# Reading a nanobody interface on a sulfur carrier protein

A leucine near the target's C-terminus lies where the nanobody's binding loops, CDR1, CDR2 and CDR3, converge. The target is the molybdopterin synthase sulfur carrier subunit from the Asgard group.

Target sequence: MTIKIEFRGPLESHGIQTTYHVDVQTRRRVRDVLDGLLQQNGGLEEIFSNLRTIEQNTMILLNEKDVTLFDGLDTKIEDGDNLLVLPLVHGG

Starting nanobody: QVQLQESGGGLVQPGGSLRLSCAASGSSFSKYAMGWYRQPPGKQREWVATIIPNGDTFYADSVKGRFAISRDNAKNTVYLQMNDLKPEDTAVYYCNARVGRTESWGQGTQVTVSS

Predicted starting complex, target first:
Amino acid sequence: MTIKIEFRGPLESHGIQTTYHVDVQTRRRVRDVLDGLLQQNGGLEEIFSNLRTIEQNTMILLNEKDVTLFDGLDTKIEDGDNLLVLPLVHGG
Amino acid sequence: QVQLQESGGGLVQPGGSLRLSCAASGSSFSKYAMGWYRQPPGKQREWVATIIPNGDTFYADSVKGRFAISRDNAKNTVYLQMNDLKPEDTAVYYCNARVGRTESWGQGTQVTVSS
Repeated sequence: MTIKIEFRGPLESHGIQTTYHVDVQTRRRVRDVLDGLLQQNGGLEEIFSNLRTIEQNTMILLNEKDVTLFDGLDTKIEDGDNLLVLPLVHGG
Repeated sequence: QVQLQESGGGLVQPGGSLRLSCAASGSSFSKYAMGWYRQPPGKQREWVATIIPNGDTFYADSVKGRFAISRDNAKNTVYLQMNDLKPEDTAVYYCNARVGRTESWGQGTQVTVSS
């Protein structure tokens, strides 16, 4: 299962990769994908820290749908999904 | 927490324009990320546009190039300029405000695009 994850906002100004293509296990949740990406990418972890900080400071869209209108970080992902992470604040 | 009140909805012909307003009451408006969502008839609420405190804007692909979100911190107001309206833009439009884990919604304003 392959998904695309795009971060907008501060990463580009910090020289950090903004788009990721991730191969994940079937029936994974948004939280699992984001947590795995943070664990594997120190640049992302330095900007966002952890899932709680992402949840507080960003808007997460699965195929242009706001996950807060569904199951939040527990929303299930499927093959070919696009995850967009938008800043709600500017870190500086 | 803020309280939000939308206005400016109405009936408009295809190709027409409307400007929605959302007045916020409460403190710290300038710290909120402001957004517009819409709920078409019989469908779930969907994201339309967001403007964050530094003025950066983000749009759903279906409205990019036609809609423009803006804010006026002196008036505690966020706007949605909607141009080249299409029948599929018919929905109840909701204003949303977020800071940290705090989220507030307005009650909605109806936009109907019909000949």

Numbering is sequential along each chain, not an antibody scheme. The leucine is target L88. Elsewhere, binder R98 forms a salt bridge with target D66, and the binder's framework covers target M59, L61, L69 and F70. All structures and binding effects here are computed estimates that experiments would have to confirm.

## The CDR3 loop

What follows from R101P, which puts a rigid proline in the binder's CDR3?

Prediction: Affinity is expected to stay about the same. The arginine rests against target Q56, whereas proline makes no lasting contact, and binder R98 loses its hydrogen bond to target T68. Neither interaction seems essential. The starting design remains the running best.

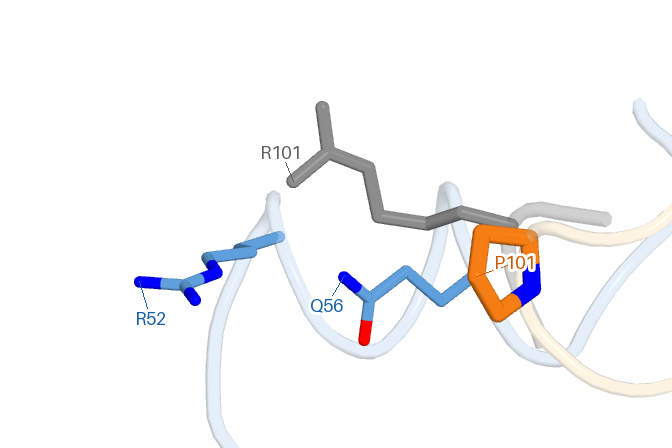
R101P beside target R52 and Q56, with the old side chain gray, the new one orange and target residues blue. Here and below, any dashes link polar atoms that lie close in one sampled model; the discussion ignores those that don't recur across predictions.

Does G100T, which adds a branched side chain next door, matter?

Prediction: No real change in affinity is expected. Threonine, like glycine, only grazes target Q56, while binder W105 loses contact with target L69. The swap is not kept.

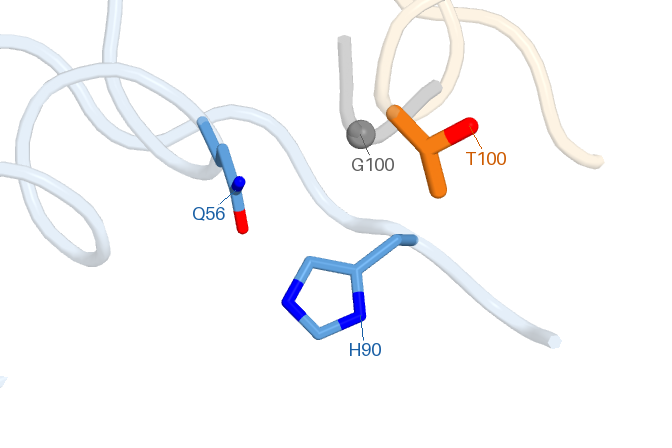
G100T with target Q56 and H90.

## Across CDR2 and CDR3

How does the binder respond to T50S, which removes a methyl group in CDR2?

Prediction: This swap is expected to reduce affinity and is dropped. Threonine lightly touches target M59, and the serine design cannot be placed reliably on the target. The methyl may support local packing, but so faint a contact does not establish the cause.

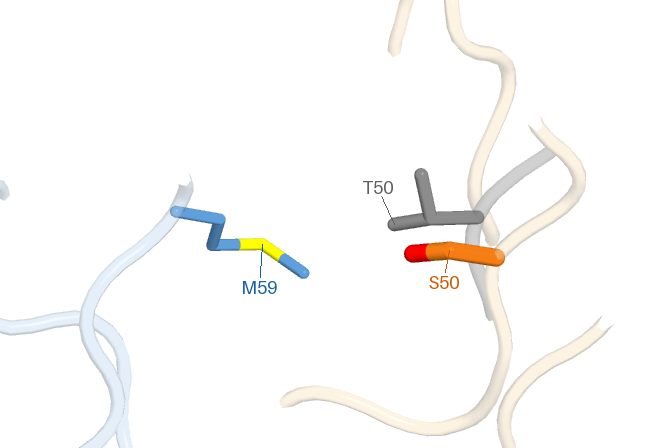
T50S with target M59.

What about P53S, further along CDR2?

Prediction: Reduced affinity is expected, so proline stays. It brushes target L88 and V89, while serine yields no dependable binding arrangement. A small polar side chain may suit these nonpolar neighbors poorly, or may loosen the loop.

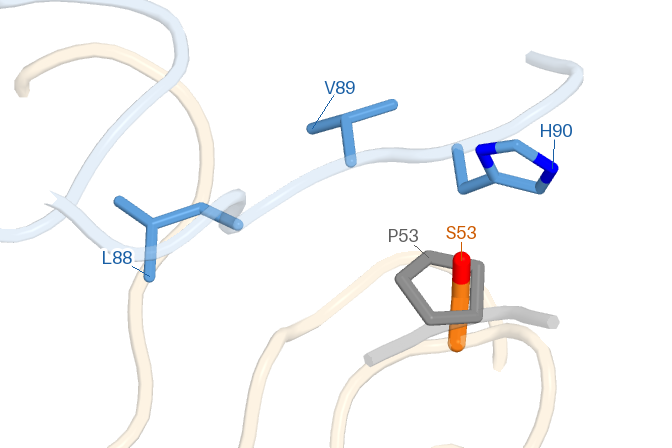
P53S with target L88, V89 and H90.

What does a hydrophobic side chain do in CDR3, as in G100L?

Prediction: Expected affinity holds level. Leucine reaches target N57 as well as Q56 but only skims them, and these polar residues probably offer it little to bury against. The running best keeps glycine.

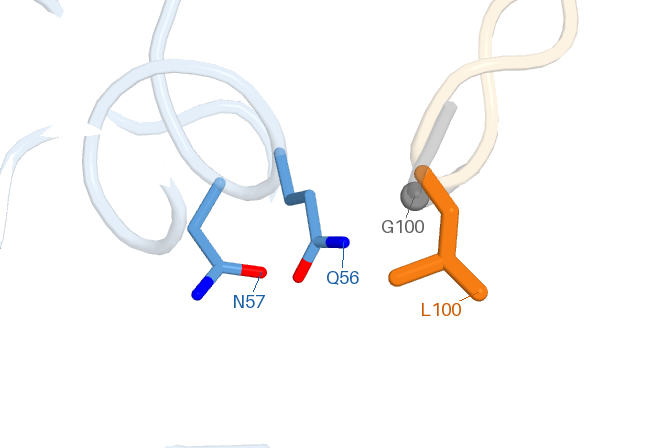
G100L with target Q56 and N57.

How does R101K, which preserves the positive charge, compare?

Prediction: The design is expected to bind about as well as the running best. Lysine lies against target Q56 as arginine does, suggesting that either can fill this role. Arginine is retained.

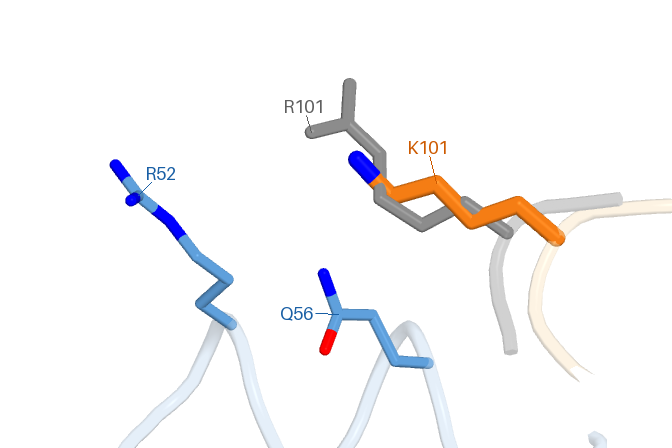
R101K with target R52 and Q56.

What happens when I52F brings an aromatic ring into CDR2?

Prediction: The ring is expected to reduce affinity. Isoleucine fits against target P87 and L88, but the phenylalanine design has no trustworthy placement. The larger, flatter side chain may not fit this space, and isoleucine stays.

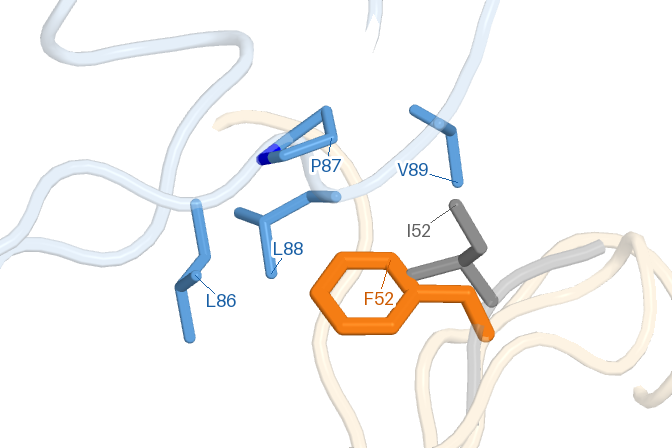
I52F with target L86, P87, L88 and V89.

How does F58E, exchanging a CDR2 ring for an acid, fare?

Prediction: It is expected to enhance affinity, and this design becomes the running best. Phenylalanine lies against target L86 and P87. Glutamate gives up P87, keeps L86 and forms a salt bridge with target R8. Pairing opposite charges apparently outweighs the lost packing.

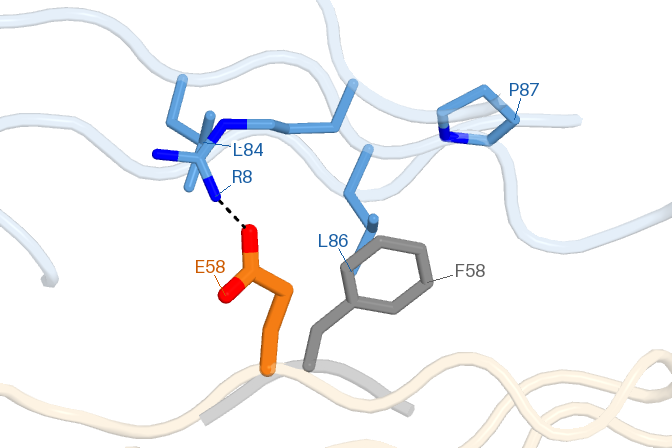
F58E with target R8, L84, L86 and P87.

With binder E58 in place, what does G100K do in CDR3?

Prediction: Affinity is expected to be essentially unchanged. Lysine makes the same glancing contact with target Q56 as glycine and gains no salt bridge. The swap is set aside.

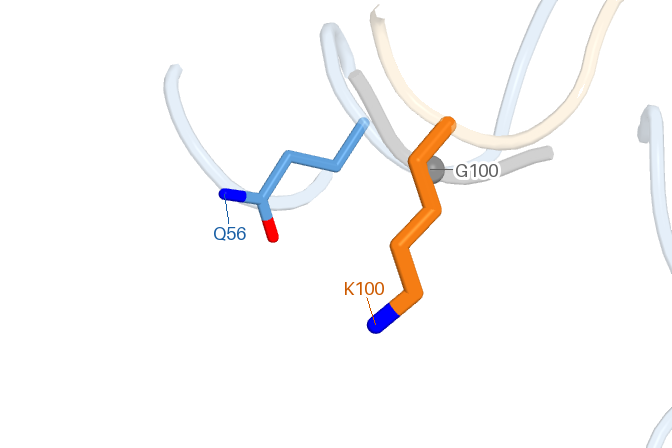
G100K with target Q56.

What comes of reversing a CDR2 charge with E58R?

Prediction: The reversal is expected to reduce affinity. Arginine still meets target L86, but the salt bridge to target R8 disappears. Since the packing survives, charge is the likely explanation, and glutamate stays.

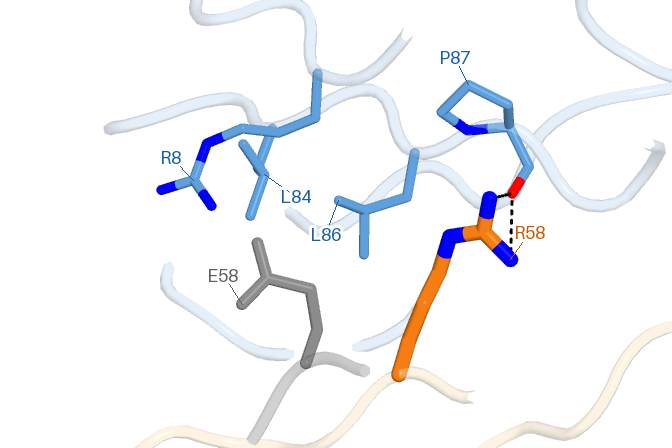
E58R with target R8, L84, L86 and P87.

Does G100Q, placing a neutral amide in CDR3, make a difference?

Prediction: Little difference in affinity is expected, and glycine remains. A faint contact with target Q56 becomes a hydrogen bond between backbones, while binder N54 loses a hydrogen bond to target H90. The gain and loss may cancel.

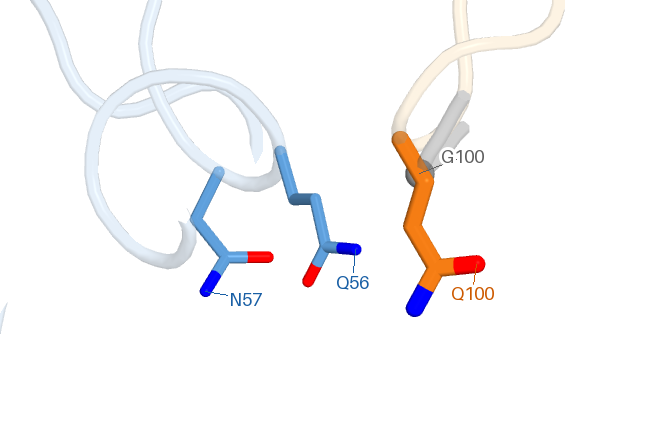
G100Q with target Q56 and N57.

## The CDR2 loop

What is the effect of D56H, which replaces an acid with histidine?

Prediction: Enhanced affinity is expected, and the swap joins F58E in the running best. Aspartate has no stable target contact, whereas histidine lightly touches target R8 and L86. Binder I52 gains packing against target L86, and binder E58 against target R8. Binder N54 loses its hydrogen bond and packing with target H90, and binder R101 no longer sits near the like charge of target R52. The benefit may come from these surrounding adjustments more than from histidine's own contacts.

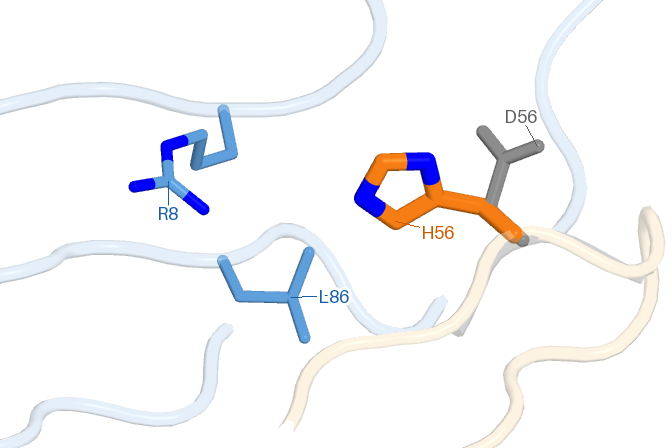
D56H with target R8 and L86.

In this setting, what if E58F restores the original ring?

Prediction: Going back is expected to reduce affinity, so glutamate is kept. Phenylalanine contacts target R8, L86 and P87 but cannot form the salt bridge. Among other shifts, binder W47 trades target E64 for L86, and binder T50 and I52 lose target M59 and L86, respectively. Together with E58R, this suggests that negative charge matters more here than broad packing.

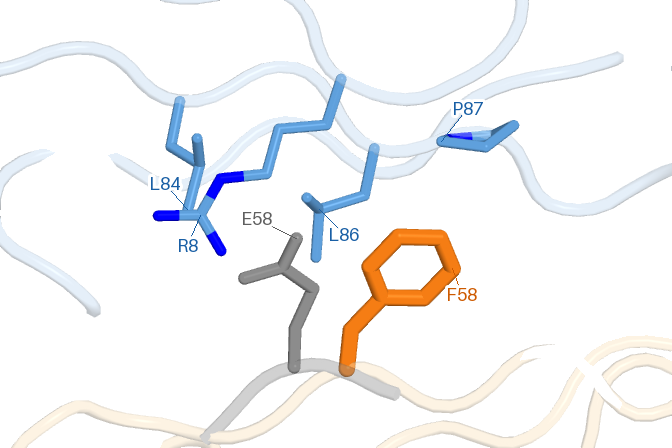
E58F with target R8, L84, L86 and P87.

How does the loop take P53Y, which introduces a large aromatic side chain?

Prediction: Tyrosine is expected to enhance affinity and enters the running best. Proline at this stage rests on target H90 alone, while tyrosine spreads across target L88, V89 and H90. Binder Q44 also gains a hydrogen bond to the backbone of target L69. The broad ring plausibly covers the target's tail in a way that proline and serine cannot.

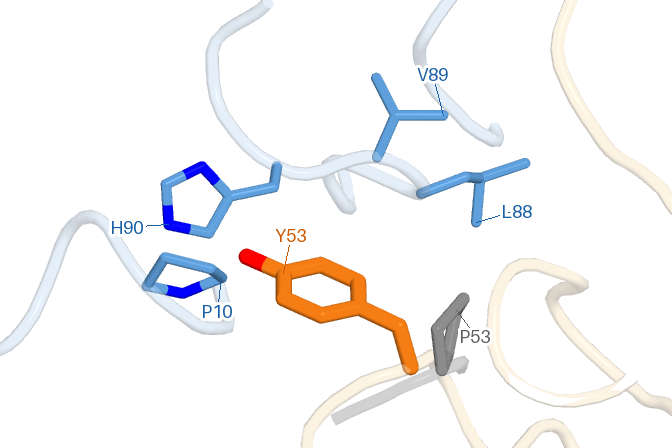
P53Y with target P10, L88, V89 and H90.

What about Y53L, trading that ring for a branched hydrocarbon?

Prediction: This design is expected to have reduced affinity, and tyrosine stays. Packing along target L88, V89 and H90 shrinks to a light touch on H90, and binder Q44 loses its bond to target L69. Binder R98 gains a hydrogen bond to target T68, but binder E103 approaches the like charge of target D66. Hydrophobicity alone seems insufficient without the ring's shape and reach.

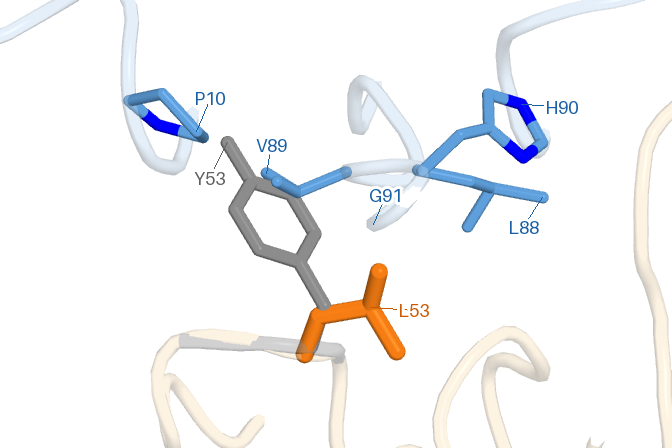
Y53L with target P10, L88, V89, H90 and G91.

## The base of CDR3

What results from E103F, replacing a binder acid with a nonpolar ring?

Prediction: Expected affinity is about the same, and the swap is not carried forward. Glutamate has no persistent target contact, whereas phenylalanine leans on target T68, and binder R98 gains contact with target M59. However, binder Q44 loses its hydrogen bond to target L69 and its packing on target F70, which may offset those gains.

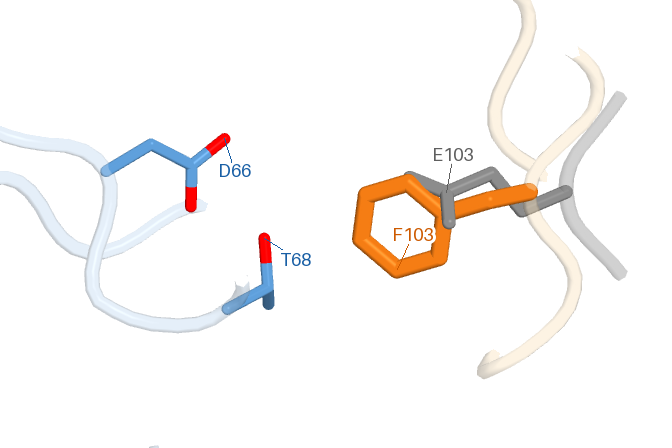
E103F with target D66 and T68.

## The whole interface

The best design overall carries P53Y, D56H and F58E, all in CDR2. Together they are expected to enhance affinity greatly over the start, and the interface is modelled with confidence.

Final nanobody: QVQLQESGGGLVQPGGSLRLSCAASGSSFSKYAMGWYRQPPGKQREWVATIIYNGHTEYADSVKGRFAISRDNAKNTVYLQMNDLKPEDTAVYYCNARVGRTESWGQGTQVTVSS

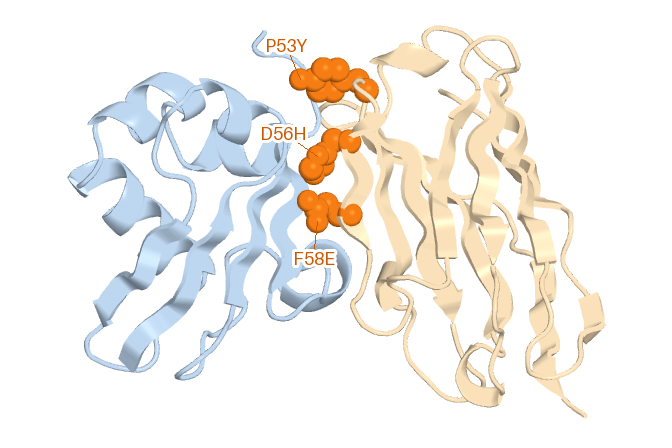
The final complex, with the target pale blue, the binder pale orange and side chains that differ from the start as orange spheres.

The predictions favor a binder whose CDR2 complements both target R8 and the target's tail. That means glutamate at binder position 58 for the salt bridge, tyrosine at 53 across target L88 to H90, and histidine over aspartate at 56, which finally rests on target G9. They also favor keeping binder T50 against target M59 and binder I52 against target P10, L86 and L88.

Binder Y37 and R98 supply polar partners for target D66, while binder W47 and W105 cover nonpolar surface, although no swap tests these positions. The swaps at binder positions 100, 101 and 103 leave predicted affinity about level. In CDR2, the predictions favor avoiding serine at 50, phenylalanine at 52, serine or leucine at 53, and arginine or phenylalanine at 58.